Fitting a minibinder to an archaeal nucleotidyltransferase domain

A surface that mixes exposed hydrophobic side chains with charged ones poses an awkward problem. A binder has to cover the greasy patches without stranding the neighboring charges away from water or a polar partner. The site considered here, on a nucleotidyltransferase domain-containing protein from a Thermoprotei archaeon, was such a surface. All structures and binding outcomes below are computational predictions, and none came from an assay.

The target sequence: MFEDIVRLKEELETRERFTFYDLPWSERLKVLEKIAEVLESRSEIELAVVYGSFVKRGARFRDIDVAVYLCEGPSSFDYLFELMDLLESVTGYRVDVVVLNDAPAYFGVRVLSKGVVLFERRPGLCLLLYKRFIEEKQALEIYNRYSSY

The starting minibinder, 73 residues long: MSPDDDERYAFLRALRRIFDLRVYARESGMEDLFNAAMRLVAEDGPDDADAAQDMWRFLRRVIRERRRARRRR

The binder had three helices. Helix 1 ran past target P104 and F77, and helix 2 lay against the target's N-terminal helix around I5 and K9. Helix 3 presented a row of arginines to target F81 and the acidic residues D78, E82, D85, E88 and D96. A script chose the swaps, and each mutant was built from and compared with the working design, meaning the best sequence up to that point.

The first mutant, R64W, replaced a helix 3 arginine that lay against target F81 and formed salt bridges with D85 and E88. Predicted binding was about the same, so the starting sequence stayed. In a shifted pose, the tryptophan touched target F81, M84 and R94 and hydrogen-bonded to D85. The added packing may have roughly paid for the lost salt bridges.

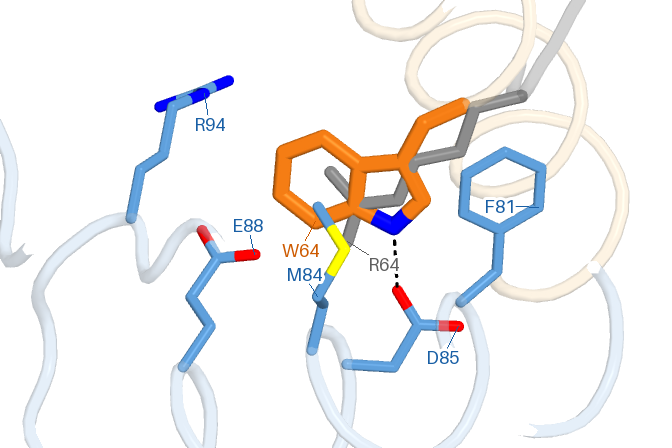
R64W beside target F81, M84, D85, E88 and R94, with the old side chain in gray, the new one in orange and target residues in blue. The close-ups each come from a single predicted structure, whose polar contacts are dashed; only those that persist from model to model count as bonds in the text.

One turn back along the helix, R60W removed an arginine that touched target F81 and paired with D96. This mutant was a poorer predicted binder. It could not be placed reliably on the target, so lost charge pairing and excess bulk were only possible explanations.

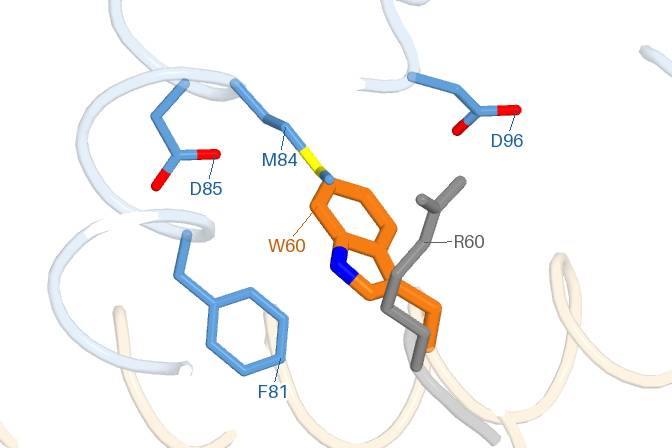
R60W with target F81, M84, D85 and D96.

L21D/R64F changed both a helix 1 leucine resting on target F77 and the arginine that reached F81, D85 and E88. The pair was predicted to diminish binding and was dropped. No dependable pose emerged. A carboxylate against a phenyl ring could be costly, but this mutant alone could not separate the two swaps.

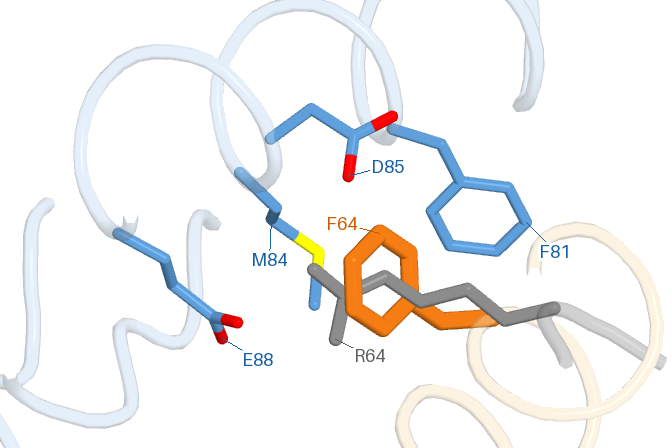
The R64F swap of L21D/R64F, with target F81, M84, D85 and E88.

R57K/R64F combined the same swap at 64 with a change to the helix 3 arginine at 57, which had formed a salt bridge with target D96. It was a far better predicted binder and became the working design. Binder F64 packed against target F81, M84, D85 and E88, while K57 only grazed target D63 and D96. Binder R61 and R72 picked up salt bridges to target E88 and D85, respectively. Plausibly the ring covered the hydrophobic patch while other arginines took over the acids, although the gain belonged to the two swaps together.

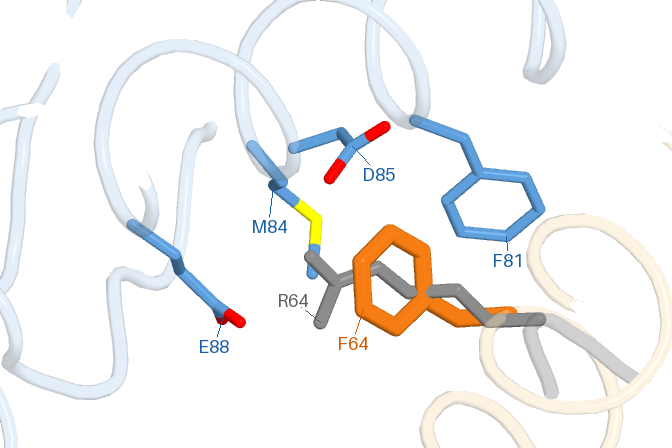
The R64F swap of R57K/R64F, with target F81, M84, D85 and E88.

On helix 2, A36L enlarged an alanine that just brushed target M1, F2 and I5. Predicted binding hardly moved, and the swap was not kept. The leucine reached target F2 and I5, but binder L40 lost contact with target F2 and V6, suggesting that one contact had been traded for another.

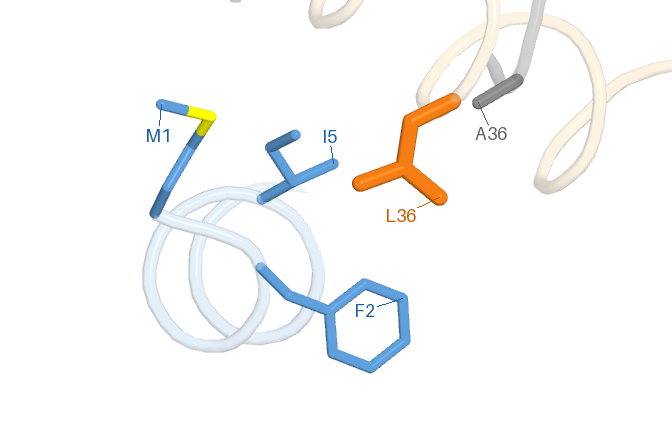
A36L with target M1, F2 and I5.

D6S altered a helix 1 aspartate in glancing contact with target Y106. The mutant was a comparable predicted binder, so the aspartate stayed. Serine made no lasting contact, and there had probably been little to lose.

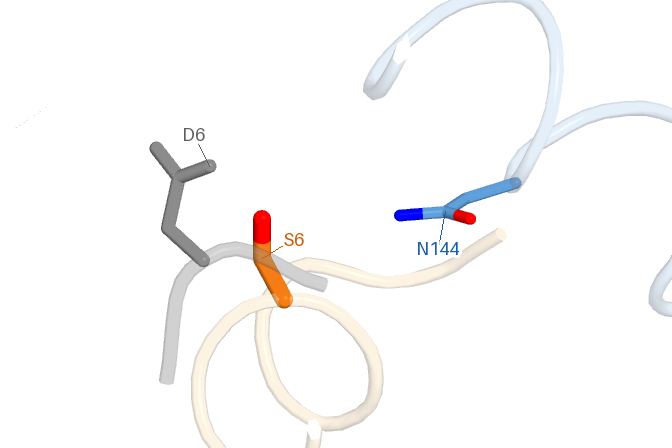
D6S near target N144, with the old binder laid onto the new pose.

Nearby, R8T replaced an arginine with no stable partner on the target. This also left predicted binding, and the working design, where they were. Threonine found no partner either, consistent with a peripheral position.

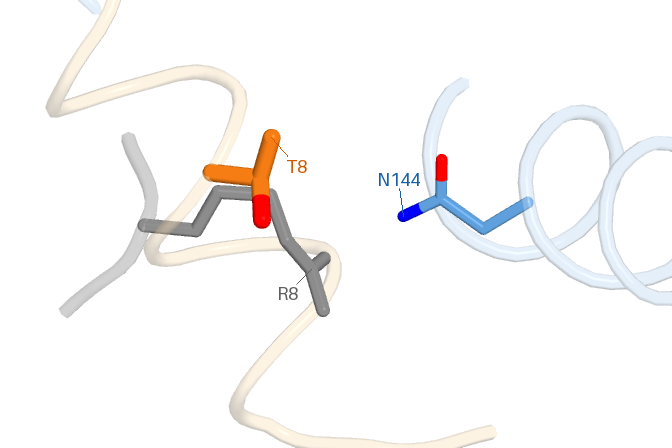
R8T with target N144.

F64Y added a hydroxyl to the ring lying against target F81, M84, D85 and E88. The swap was predicted to diminish binding. Tyrosine hydrogen-bonded to target D85 but no longer packed against E88, and binder R61 lost its salt bridge to that glutamate. Accommodating the hydroxyl apparently cost more than the new bond returned.

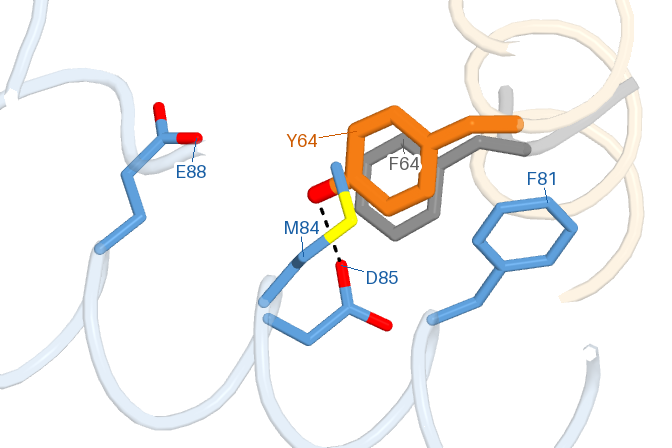
F64Y with target F81, M84, D85 and E88.

A36R put a long, charged side chain in place of the alanine skimming target M1, F2 and I5. Predicted binding was essentially unchanged, and alanine remained. Like leucine, arginine lay against target F2 and I5, while binder D32 and L33 lost touch with target M1. The position seemed to tolerate larger residues without rewarding them.

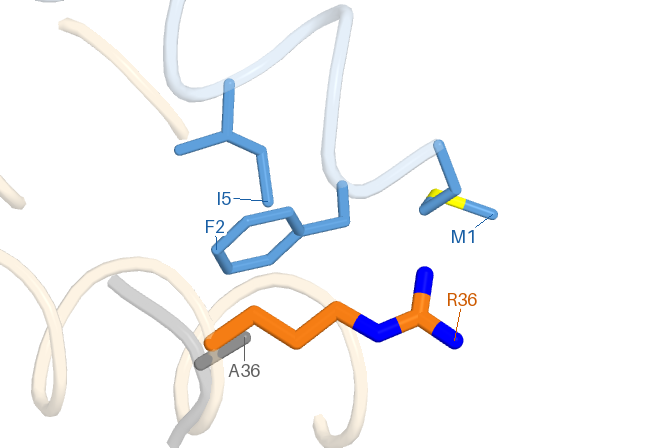
A36R with target M1, F2 and I5.

Y24V/K57Q replaced a helix 1 tyrosine that touched target F77, D78 and F81 and hydrogen-bonded to D78, along with the lysine that grazed target D63 and D96. The result was a far poorer predicted binder, with no trustworthy pose. The tyrosine's richer contacts made its loss the likelier cause, though the swaps were not separated.

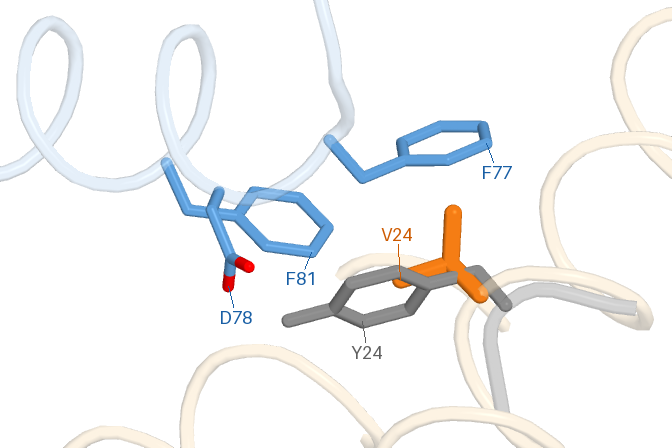
Y24V with target F77, D78 and F81, the mutant laid onto the earlier design's pose.

R67K kept the charge of a helix 3 arginine that lay against target D78 and F81 and formed salt bridges with D78 and E82. It was predicted to diminish binding sharply. Lysine held on to target D78 and F81 but not E82, and the pose shifted, taking binder Y24 off target F81 and binder R13 off target P104. Charge alone was evidently not enough, and arginine's reach or flat guanidinium group may have mattered.

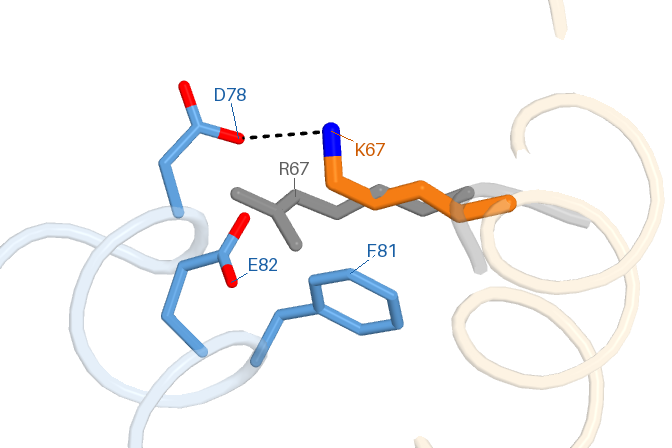
R67K with target D78, F81 and E82.

Y24H put a smaller, more polar ring where tyrosine had met target F77, D78 and F81. This was a much poorer predicted binder. The pose moved, and histidine retained only the contact with target F77. It was probably too short to span both phenylalanines and reach the aspartate.

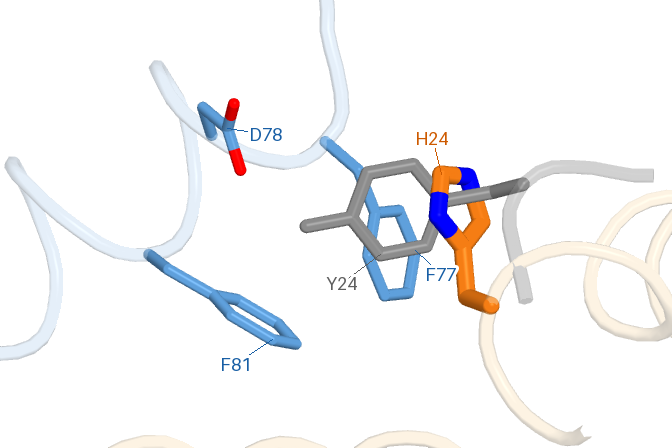
Y24H with target F77, D78 and F81.

Y24F removed only the hydroxyl from the same tyrosine, the hydrogen-bond partner of target D78. It too was predicted to diminish binding greatly. There was no reliable pose to inspect, but the comparison suggested that the hydroxyl mattered and that an aromatic ring alone would not do.

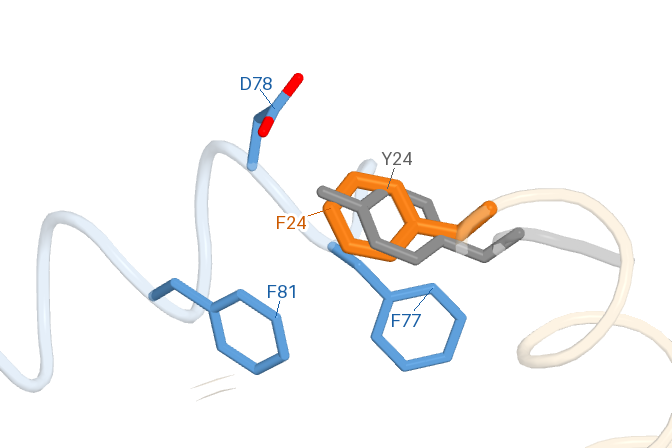
Y24F with target F77, D78 and F81.

V41Q exchanged a helix 2 valine resting on target K9 for a longer, polar residue. The mutant was a far poorer predicted binder. Glutamine made no steady contact, and the binder shifted, forming new salt bridges to target D102 and R110 while losing contacts with target M1 and P104. Valine against the lysine's hydrocarbon stem may have helped hold helix 2 in register.

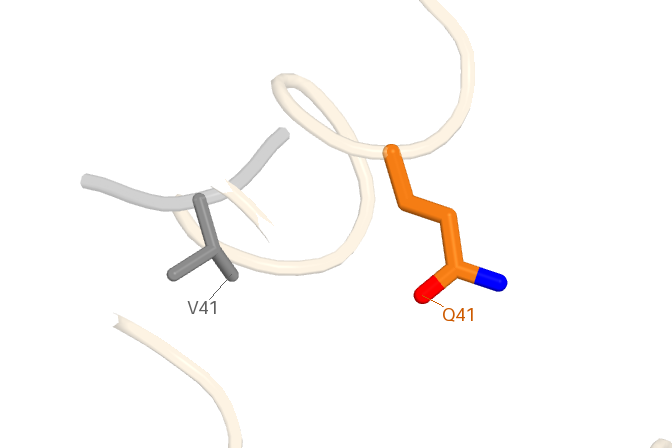
V41Q with the old binder laid onto the new pose and no target residue close enough to draw.

R67W placed an indole where arginine had touched target F81 and paired with D78 and E82. The swap was predicted to boost binding and joined the working design. Tryptophan hydrogen-bonded to target D78 and packed against F81, E82 and D85, while binder D6 gained a contact with target Y106. Like arginine, and unlike lysine, it offered a flat group with a hydrogen-bond donor, and its broader face probably covered this patch better.

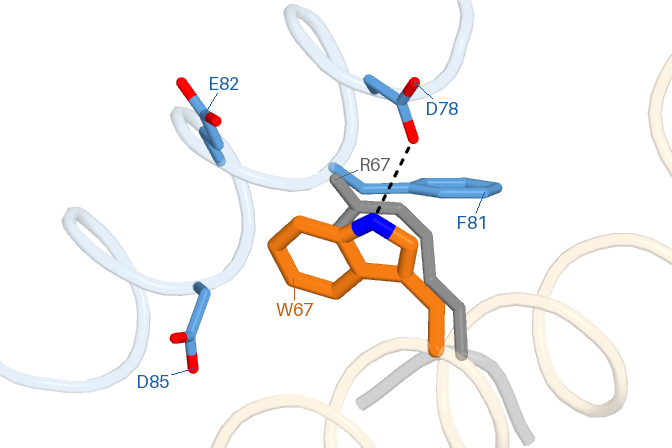
R67W with target D78, F81, E82 and D85.

F64L substituted a branched aliphatic chain for the ring against target F81, M84, D85 and E88. It made a much poorer predicted binder, and no convincing pose was found. Hydrophobicity alone seemed insufficient here, with phenylalanine's size and flat shape likely providing the fit.

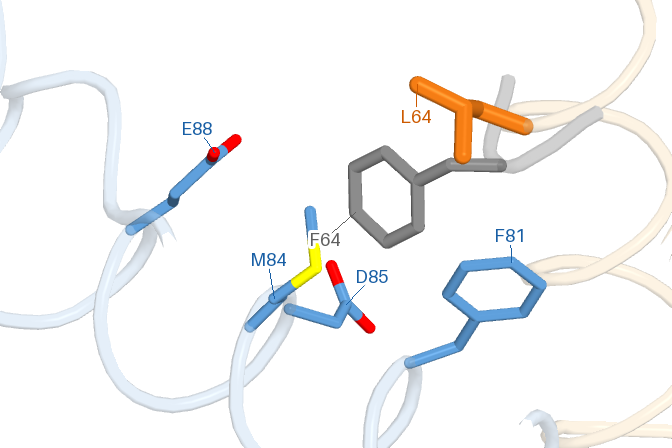
F64L with target F81, M84, D85 and E88, the mutant laid onto the earlier design's pose.

Back on helix 1, R13W replaced an arginine that leaned on target P104. This was a better predicted binder and was carried forward. Tryptophan kept that contact and added target V98, A103 and F107, although binder R60 lost a hydrogen bond to the backbone of target V97. This nonpolar cluster presumably suited a large ring better than a charge with no salt-bridge partner on the target.

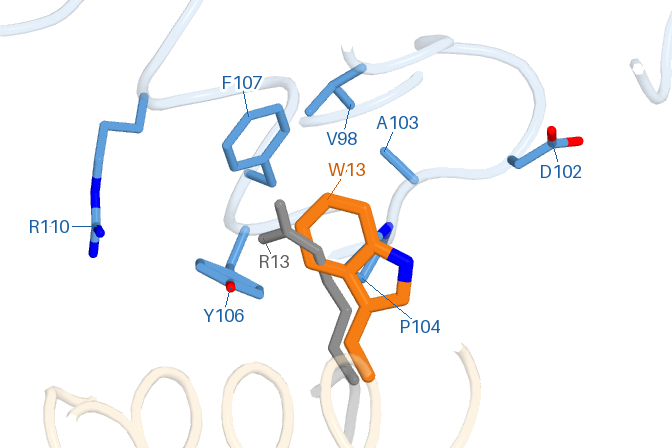
R13W with target V98, D102, A103, P104, Y106, F107 and R110.

R68K changed a helix 3 arginine that lay against target D85 and formed salt bridges with D85 and E88. Predicted binding held about level, and the arginine was retained. Lysine still touched target D85 but made neither bridge. Those pairs may have been dispensable because other binder arginines served the same acids.

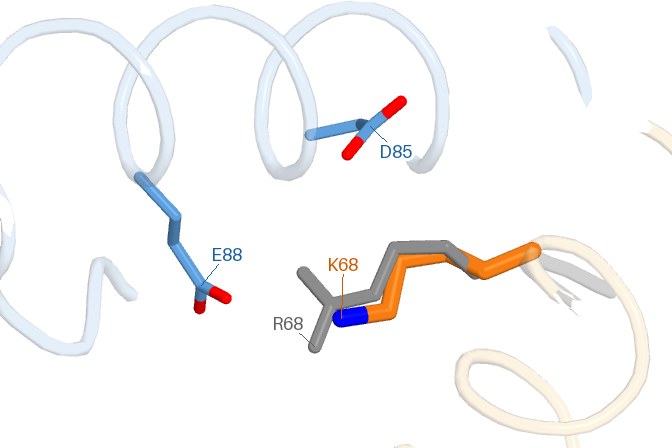
R68K with target D85 and E88.

D44G removed the side chain of a helix 2 aspartate that had no consistent contact with the target. It was predicted to diminish binding severely. Glycine made no contact either, so local interactions did not explain the result. Elsewhere, binder Y24, L33 and L40 lost contacts with target F81, M1 and V6, respectively, perhaps because a more flexible backbone disturbed the helical bundle.

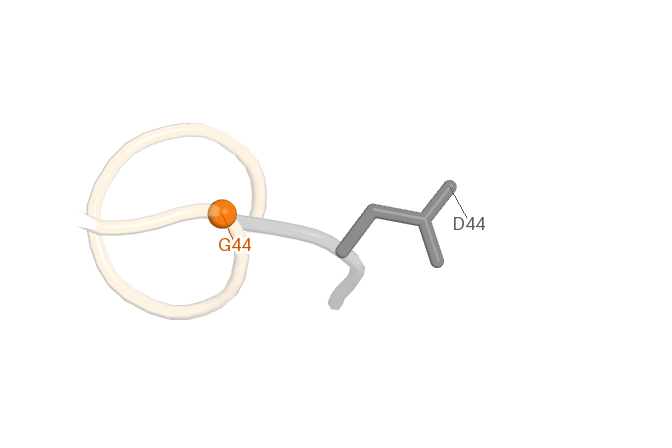
D44G with the old binder laid onto the new pose and no target residue near enough to show.

The best design overall carried R13W/R57K/R64F/R67W. It was a far better predicted binder than the start, and its interface was modelled with confidence.

Its sequence: MSPDDDERYAFLWALRRIFDLRVYARESGMEDLFNAAMRLVAEDGPDDADAAQDMWKFLRRVIFERWRARRRR

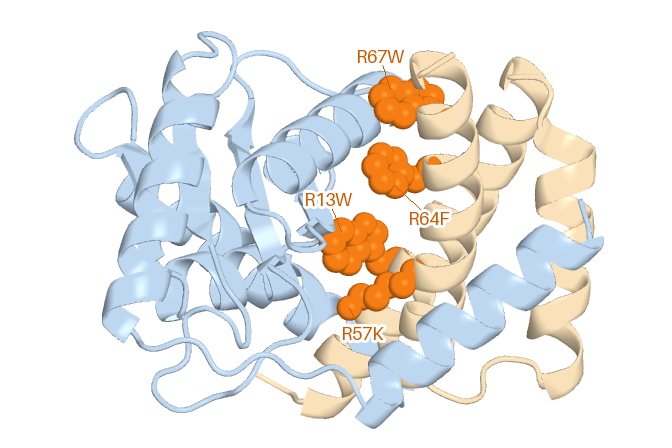
The whole final complex, with the target in pale blue, the binder in pale orange and the side chains that differ from the start as orange spheres.

Taken together, the predictions favored well-matched aromatic side chains on the target's hydrophobic patches, with arginines serving the surrounding acids. Along the target helix from F77 to E88, they preferred tyrosine at binder position 24 and tryptophan at 67, each covering target F81 and hydrogen-bonding to D78. At binder position 64 they preferred phenylalanine, against target F81 and M84, although it arrived together with R57K, whose own effect was never isolated. Tryptophan at binder position 13 extended the interface to target V98, A103 and F107. The predictions also favored keeping binder R60 beside target D96 and the compact, nonpolar V41 against target K9, while the swaps tried at binder positions 6, 8, 36 and 68 made little difference.

The predictions disfavored several swaps that look conservative: phenylalanine or histidine at binder position 24, tyrosine or leucine at 64, and lysine at 67. They also argued against tryptophan at 60, glutamine at 41 and glycine at 44, a position that mattered without steadily touching the target.